# Reshaping a nanobody against adenine phosphoribosyltransferase

The target was adenine phosphoribosyltransferase from Clostridium botulinum, an enzyme that recycles adenine into AMP. The site consisted mostly of loops, with a few strand and helix residues, and mixed hydrophobic side chains with charged ones.

Target sequence: MNLKEHIRVIENFPKEGISFKDVTTILQDGKVLNYTIDKLAENLKDKKIDKIVGPEARGFLFGTPLAYKLGVGFVPVRKKGKLPYETISCKYDLEYGQDELQIHKDSIKKGDKVAIVDDLLATGGTIASVVKLVEELGGEVVNVSFVIELTDLKGKDKLEGYDINSLVQYNI

Starting nanobody: QLQLVESGGGLVQAGGSLRLSCTASGSIIKEGWFRQGPGKEREFVAVIDFIRRIIYYVDSVKGRFTISRDNAKNTLYLQMNSLKSEDTAVYYCAARSIAEPSKIYWGKGTRVTVSS

Predicted complex (target, then binder):
Amino acid sequence: MNLKEHIRVIENFPKEGISFKDVTTILQDGKVLNYTIDKLAENLKDKKIDKIVGPEARGFLFGTPLAYKLGVGFVPVRKKGKLPYETISCKYDLEYGQDELQIHKDSIKKGDKVAIVDDLLATGGTIASVVKLVEELGGEVVNVSFVIELTDLKGKDKLEGYDINSLVQYNI
Amino acid sequence: QLQLVESGGGLVQAGGSLRLSCTASGSIIKEGWFRQGPGKEREFVAVIDFIRRIIYYVDSVKGRFTISRDNAKNTLYLQMNSLKSEDTAVYYCAARSIAEPSKIYWGKGTRVTVSS
């Protein structure tokens, strides 16, 4: 299956000059979804994953089925104020501001092998923060995987030193 | 080379409103507002990320400020309501273009003064 042919590209959305990559065409077709999750799982076949971690909202859409397929737990990362109970936070300076992401304190154990999953790698700031949260809890980030990578935005630069995979690449 | 032109700053009483504008000369993928108060470092205010389809605000302005844009005019707006003296600053527009996505371009700024 050629996954790229199953991704809807909406030109000039949300504005002129942007080519939006719509993953809902993956989600709504069970054969395409199964293929996508299977490909993400293949990237992890030589790793002993204890947890899958994914940021809101679209990381949940791919991370949870992947965790189910691997027989491991899924751990959400959410924006400040969204997770009840005890959390840790990561604030980081974006080039255009500051974001704060949270993870439950009890979700990752020291020594856990963790794969991080999201739908899209753009500039990499969100995922860099997720890595910090996992490592602060004592987890080992053994892989970072994406369905789509926008290579012109150079998000891989923020993840230097990690095993990074993407299923489909676009320039922008 | 992307050019950004801000306008709409001025003097306003506390509790009042202003709307800032920023017109860009090219195609934008991420765009927002920063501010620098007297004797302070420049701080983030609000941003639109068109790739990720996300809008962020700094906590101190949530519920009071609204970022929006007119895509036909390639113009970014910041609607500032319920203004406080702490909002006094020079406000800067900043953007990333499609042509040079790793570079941030800055406007020259527009001054906002909130009197008590």
């Amino acid at each position: 299956m050629n996954l790229k042919e199953h991704i809807r590209v909406i030109e000039n959305f949300p504005k002129e000059g942007i080519s939006f990559k719509d993953v809902t065409t993956i989600l709504q077709d069970g054969k395409v979804l199964n293929y996508t999750i299977d490909k993400l799982a293949e990237n992890l076949k030589d790793k002993k994953i204890d947890k899958i971690v994914g940021p809101e909202a679209r990381g949940f859409l791919f991370g949870t089925p992947l965790a189910y397929k691997l027989g491991v737990g899924f751990v959400p990362v959410r924006k400040k104020g969204k997770l009840p109970y005890e959390t840790i936070s990561c604030k980081y300076d974006l080039e255009y501001g500051q974001d704060e992401l949270q993870i439950h304190k009890d979700s990752i154990k020291k020594g856990d092998k963790v794969a991080i999953v999201d739908d899209l790698l753009a500039t990499g700031g969100t995922i860099a923060s997720v890595v910090k949260l996992v490592e602060e809890l004592g987890g080992e980030v053994v892989n970072v995987s994406f369905v789509i990578e926008l290579t012109d935005l150079k998000g891989k630069d923020k993840l230097e030193g990690y095993d990074i995979n993407s299923l489909v690449q676009y320039n922008i | 080379q992307l050019q950004l032109v801000e306008s709409g700053g001025g003097l306003v009483q506390a509790g009042g409103s202003l709307r800032l504008s920023c017109t860009a000369s090219g195609s934008i993928i991420k765009e927002g507002w920063f501010r620098q108060g007297p004797g302070k470092e420049r701080e983030f205010v609000a941003v639109i990320d068109f790739i990720r389809r996300i809008i962020y605000y700094v906590d101190s302005v949530k519920g009071r400020f609204t970022i929006s844009r007119d895509n036909a005019k390639n113009t970014l707006y910041l609607q500032m309501n319920s203004l406080k003296s702490e909002d006094t600053a020079v406000y800067y527009c900043a953007a990333r273009s499609i042509a040079e996505p790793s570079k941030i371009y800055w406007g020259k700024g527009t001054r906002v003064t909130v009197s008590s």

Every structure and binding outcome here was predicted in silico, and none was measured. Residues are numbered sequentially along each chain, without an antibody numbering scheme. Replacements were always in the binder, and each mutant was built on the best design so far and compared with it.

## 1. I98D and P101L

Binder I98 rested against target G17 and I18, and binder P101 against target D152 and L153. With both replaced, the design ranked worse and was set aside.

The model could not place this mutant reliably. A charge at a hydrophobic contact or the loss of proline's rigidity may have hurt, but the two effects could not be separated.

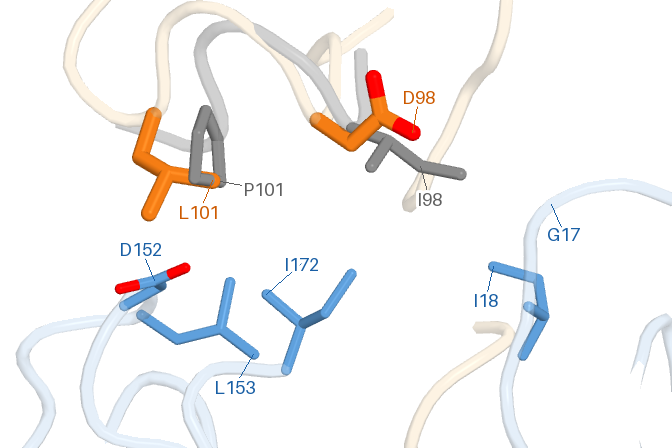
I98D and P101L overlaid on the earlier pose near target G17, I18, D152 and L153, with old side chains gray, new ones orange and target residues blue. Each close-up shows one of several predicted models, with close polar atoms joined by dashes; only those that persist from model to model count as bonds in the text.

## 2. I29F

Binder I29 touched target I18. Phenylalanine here made a better predicted binder, which became the best design so far.

The ring lay against target L153 instead, suggesting that a larger hydrophobic side chain could reach a more useful partner.

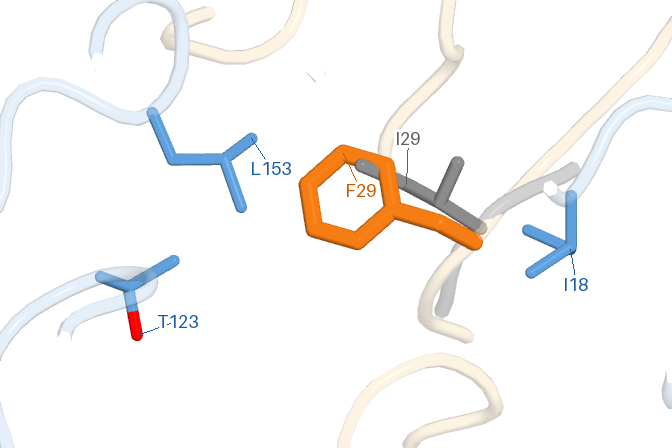
I29F with target I18, T123 and L153.

## 3. I28T and K30G

Binder I28 made a backbone hydrogen bond to target K15, while binder K30 leaned on target Y96. The double mutant underperformed in silico and was dropped.

No dependable pose emerged. Glycine would remove the side chain next to target Y96 and might loosen the loop, though either replacement could have been responsible.

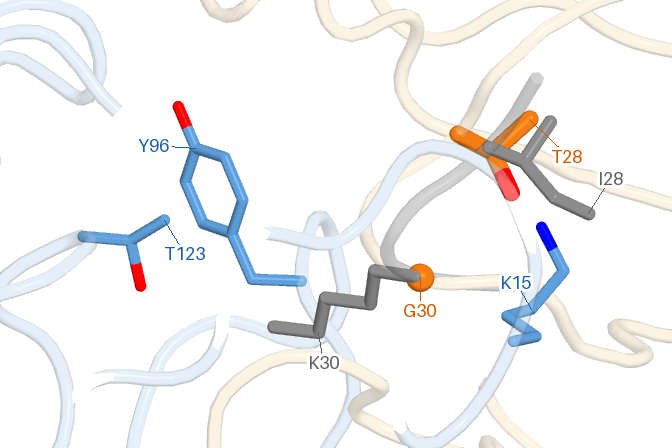
I28T and K30G overlaid on the earlier pose, with target K15, Y96 and T123.

## 4. R52K

Binder R52 only grazed target R58, D118, A122 and T126. Lysine left the ranking essentially unchanged, so arginine stayed.

The lysine formed a hydrogen bond to target T126. Both side chains are long and positive, which may be why the exchange mattered little.

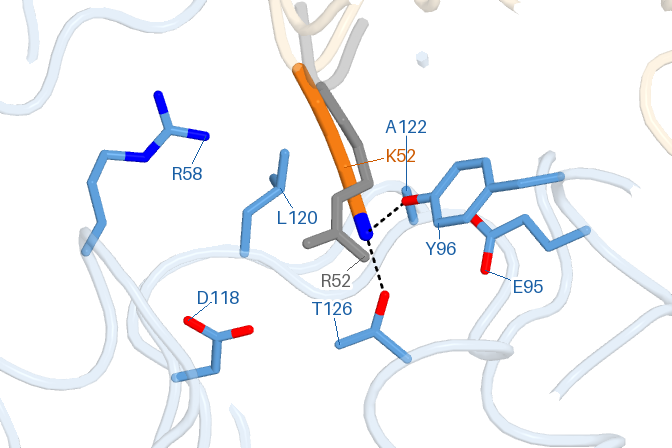
R52K among target R58, D118, A122 and T126.

## 5. F50Q and I98W

Binder F50 sat against target P14, K15 and I18, and binder I98 against target G17, I18 and I172. By the model, this mutant was far less likely to bind, and it was not kept.

Its placement was uncertain. Glutamine may have given up valuable aromatic packing, or tryptophan may have been too bulky.

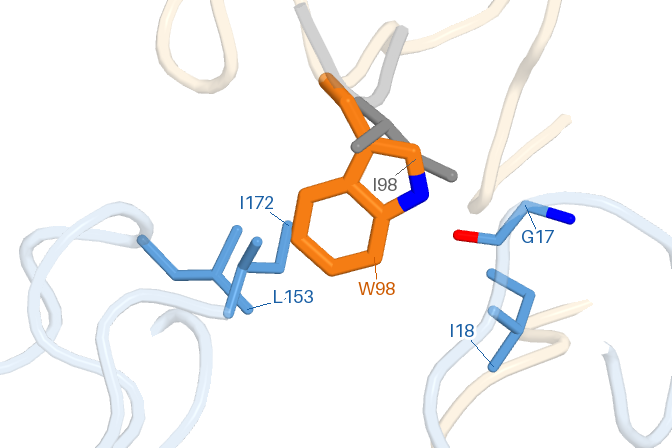
I98W overlaid on the earlier pose, with target G17, I18, L153 and I172.

## 6. K30Y

Binder K30, which lay alongside target Y96, was now replaced alone. The mutant ranked far worse, and lysine was retained.

There was no trustworthy pose to explain the drop. One possibility is that a flexible lysine fitted beside target Y96 where a rigid ring could not.

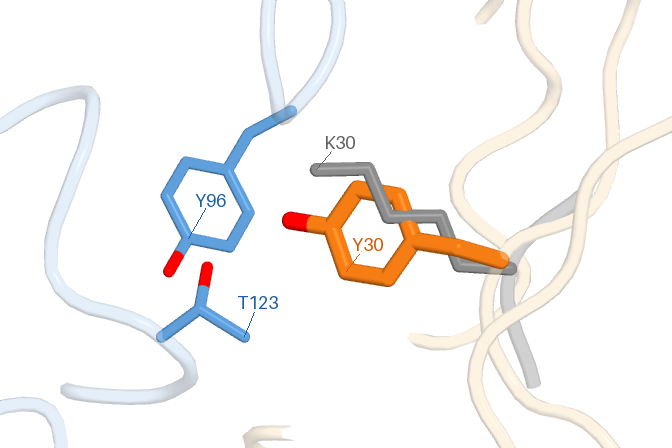
K30Y overlaid on the earlier pose, with target Y96 and T123.

## 7. I28S

Binder I28 held target K15 through a backbone hydrogen bond. The serine mutant outperformed in silico and became the best design so far.

The backbone bond survived, and binder Y56 gained a contact with target Q98. Such a bond needs no hydrophobic side chain, so a small polar residue may have suited these surroundings better.

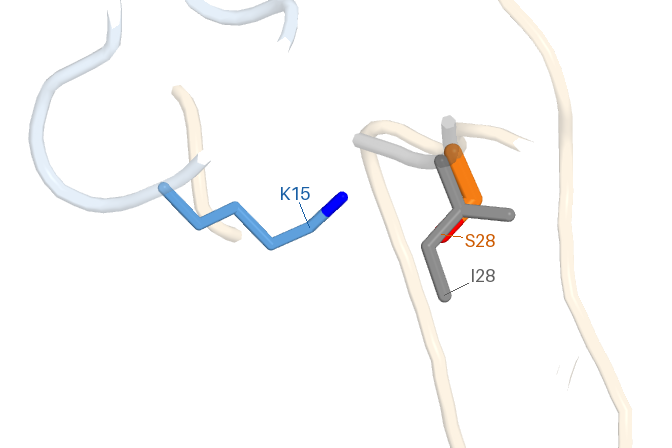
I28S beside target K15.

## 8. K30Q and I98R

In the current pose, binder K30 merely brushed target Y96, Q98 and T123, while binder I98 contacted target I172. Replacing both gave a much poorer predicted binder, which was discarded.

The model found no convincing arrangement. Losing the lysine could have been costly, as could putting a charge beside the target's hydrophobic I172.

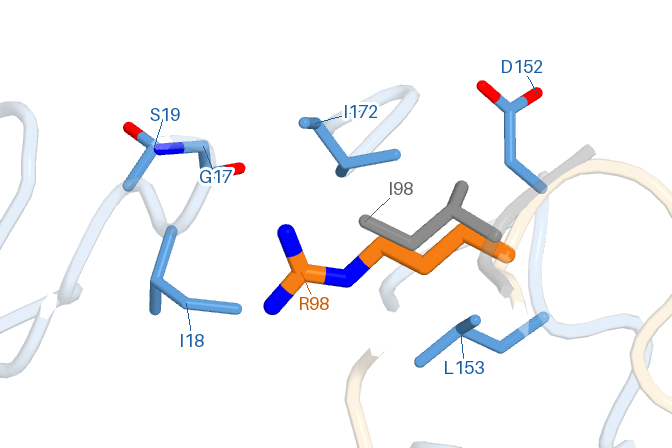
I98R overlaid on the earlier pose, with target I18, D152, L153 and I172.

## 9. R53F

Binder R53 lay against target F20. The mutant was predicted to bind more tightly, and F53 was carried forward.

Its ring met target F13, P14 and F20, a hydrophobic cluster that probably preferred an uncharged partner. Elsewhere, binder R52 gained a salt bridge with target D119, binder Y56 traded target D99 for K79, and binder F34 lost touch with target E95.

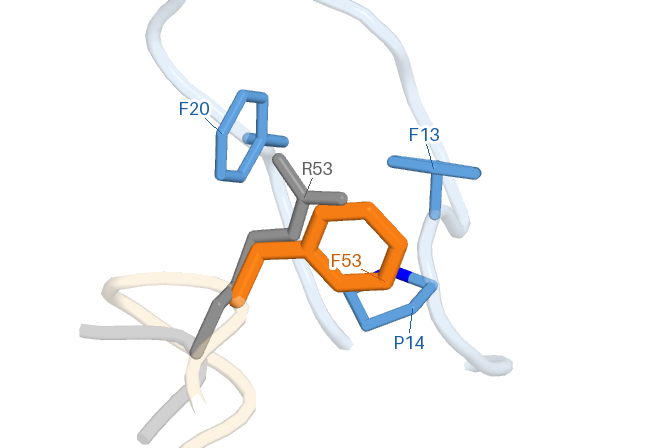
R53F with target F13, P14 and F20.

## 10. F50P

Binder F50 covered target P14, K15 and I18. With proline there, the design ranked far worse, so phenylalanine remained.

Proline still reached target P14 and I18 but missed K15. Binder I51 also lost target L150 and L153, although binder F34 picked up target G97. The smaller side chain and constrained backbone probably disturbed packing beyond the replaced position.

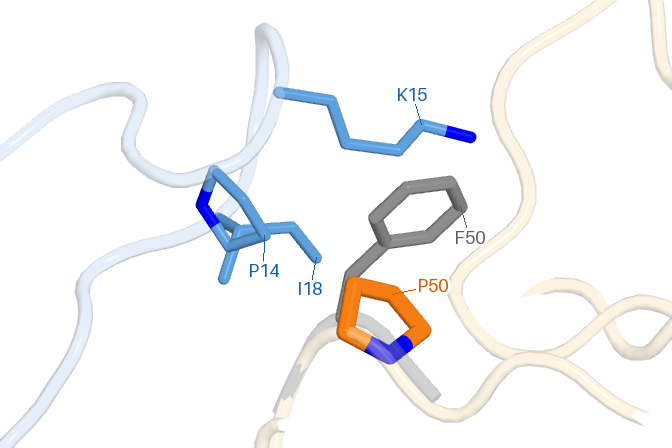
F50P with target P14, K15 and I18.

## 11. F53D

Binder F53 nestled among target F13, P14 and F20. The aspartate mutant was predicted to bind more weakly and was left behind.

Aspartate made no lasting target contact, plausibly because a carboxylate is costly to bury against hydrophobic rings. Binder I51 lost target I18 and L153, and binder R52 lost its salt bridge to target D119. Gains elsewhere did not compensate: binder Y56 reached target D99, and binder D59 paired with target K80 while nearing the target's similarly charged E100.

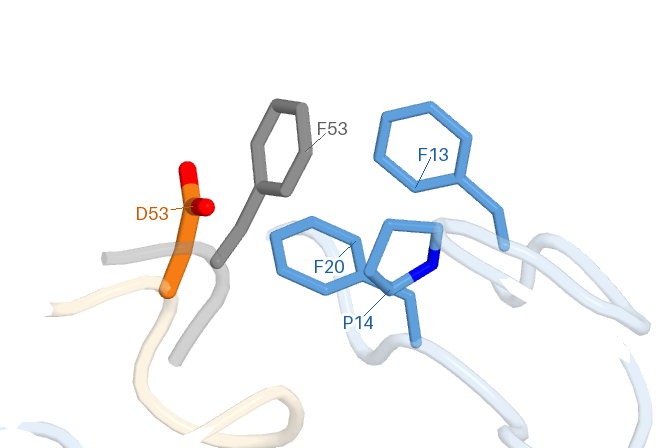
F53D with target F13, P14 and F20.

## 12. P101W

Binder P101 touched target L153. Tryptophan underperformed in silico, and proline stayed.

The new side chain contacted target T123, L153 and K154 and hydrogen bonded to the backbone of target D152. However, binder I51 came away from target I18 and L153. The bulky ring may have won local contacts at the expense of the wider fit.

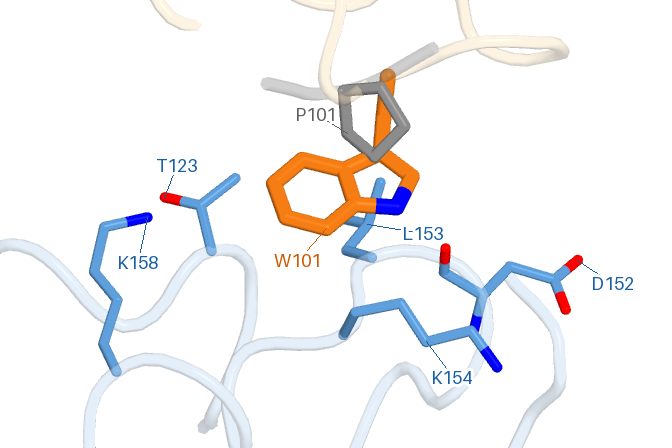
P101W with target T123, D152, L153 and K154.

## 13. F53N and I54E

Binder F53 contacted target F13, P14 and F20, whereas binder I54 had no consistent partner. This pair made binding more likely, by the model, and gave the new best design so far.

Asparagine kept the same neighbours, and binder E54 formed a salt bridge with target R58. A neutral amide may have been acceptable at the cluster while glutamate added an attraction, but neither replacement was tested alone.

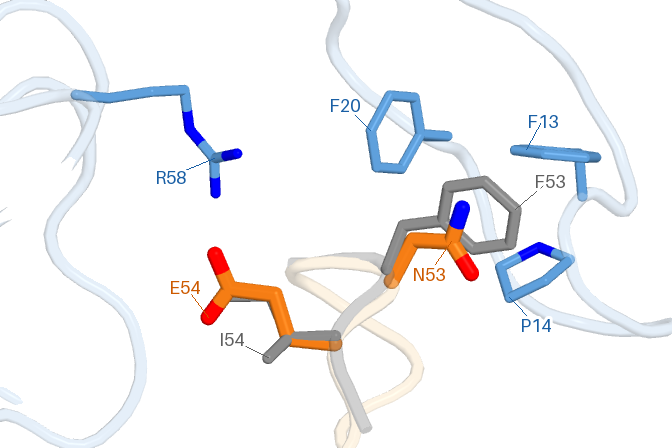
F53N and I54E with target F13, P14, F20 and R58.

## 14. S28T and I98Y

Binder S28 made the backbone hydrogen bond to target K15, and binder I98 rested on target I172. The mutant ranked better, and both replacements were kept.

Threonine preserved that bond and added another to target K15, while tyrosine spanned target I18, L153 and I172. Binder R96 gained target T123, and binder I51 lost target L153. The extra hydrogen bond, the broader packing or both could explain the improvement.

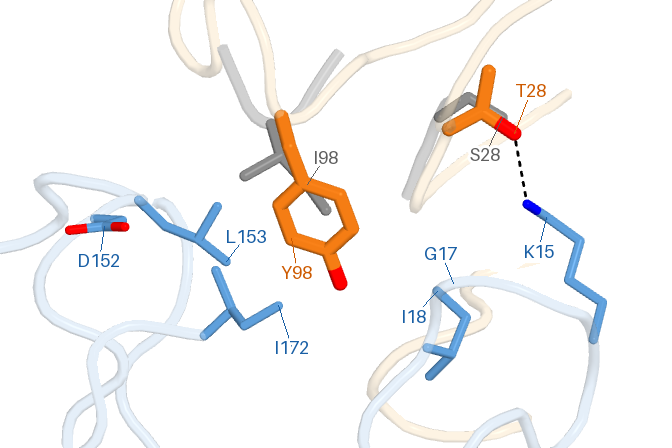
S28T and I98Y with target K15, I18, L153 and I172.

## 15. N53G

Binder N53 sat against target F13, P14 and F20. Glycine made a poorer predicted binder, so asparagine was retained.

Glycine only skimmed target F20. Binder R52 gained a backbone hydrogen bond to target R58, but this apparently did not make up for leaving the cluster uncovered.

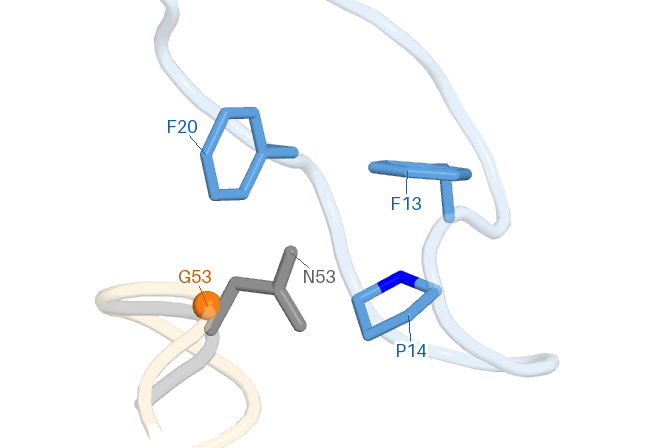
N53G with target F13, P14 and F20.

## What this target wants from a binder

The best design overall was mutant 14, which ranked far better than the start and had a confidently modelled interface. It differed from the starting nanobody by I28T, I29F, R53N, I54E and I98Y.

Final nanobody: QLQLVESGGGLVQAGGSLRLSCTASGSTFKEGWFRQGPGKEREFVAVIDFIRNEIYYVDSVKGRFTISRDNAKNTLYLQMNSLKSEDTAVYYCAARSYAEPSKIYWGKGTRVTVSS

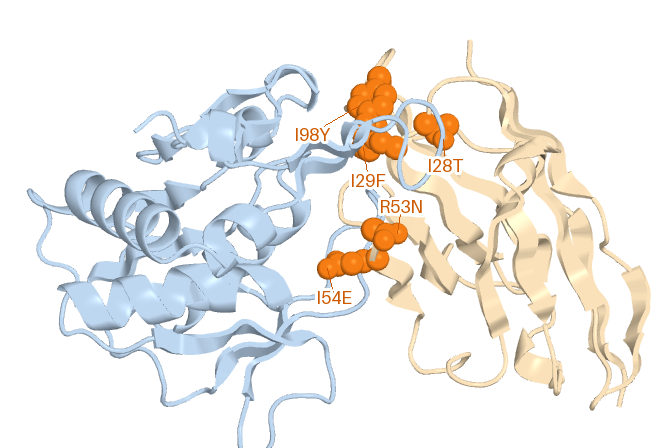
The final complex, with the target pale blue, the binder pale orange and side chains that differ from the start as orange spheres.

The predictions favor aromatic side chains on the target's hydrophobic patches: binder F50 on target P14, K15 and I18, and binder F29 on target T123 and L153. Binder Y98 fits this pattern, though it arrived with another replacement. Binder I51 adds packing on target L120, A122 and L150, while binder K30, F34, V47, A94, R96 and I104 surround target Y96.

Among polar contacts, they favor a small hydroxyl-bearing residue at binder position 28, beside target K15. Position 52 accepted either arginine or lysine, with arginine ultimately pairing with target D118 and D119. Position 53 appears to need an uncharged side chain that reaches target F13, P14 and F20. Glutamate at 54 may help, although its salt bridge to target R58 was not among the final contacts.

The predictions argue against tyrosine at binder position 30, proline at 50, aspartate or glycine at 53, and tryptophan at 101. Charged residues and tryptophan at 98 also look risky, but were tried only alongside other replacements.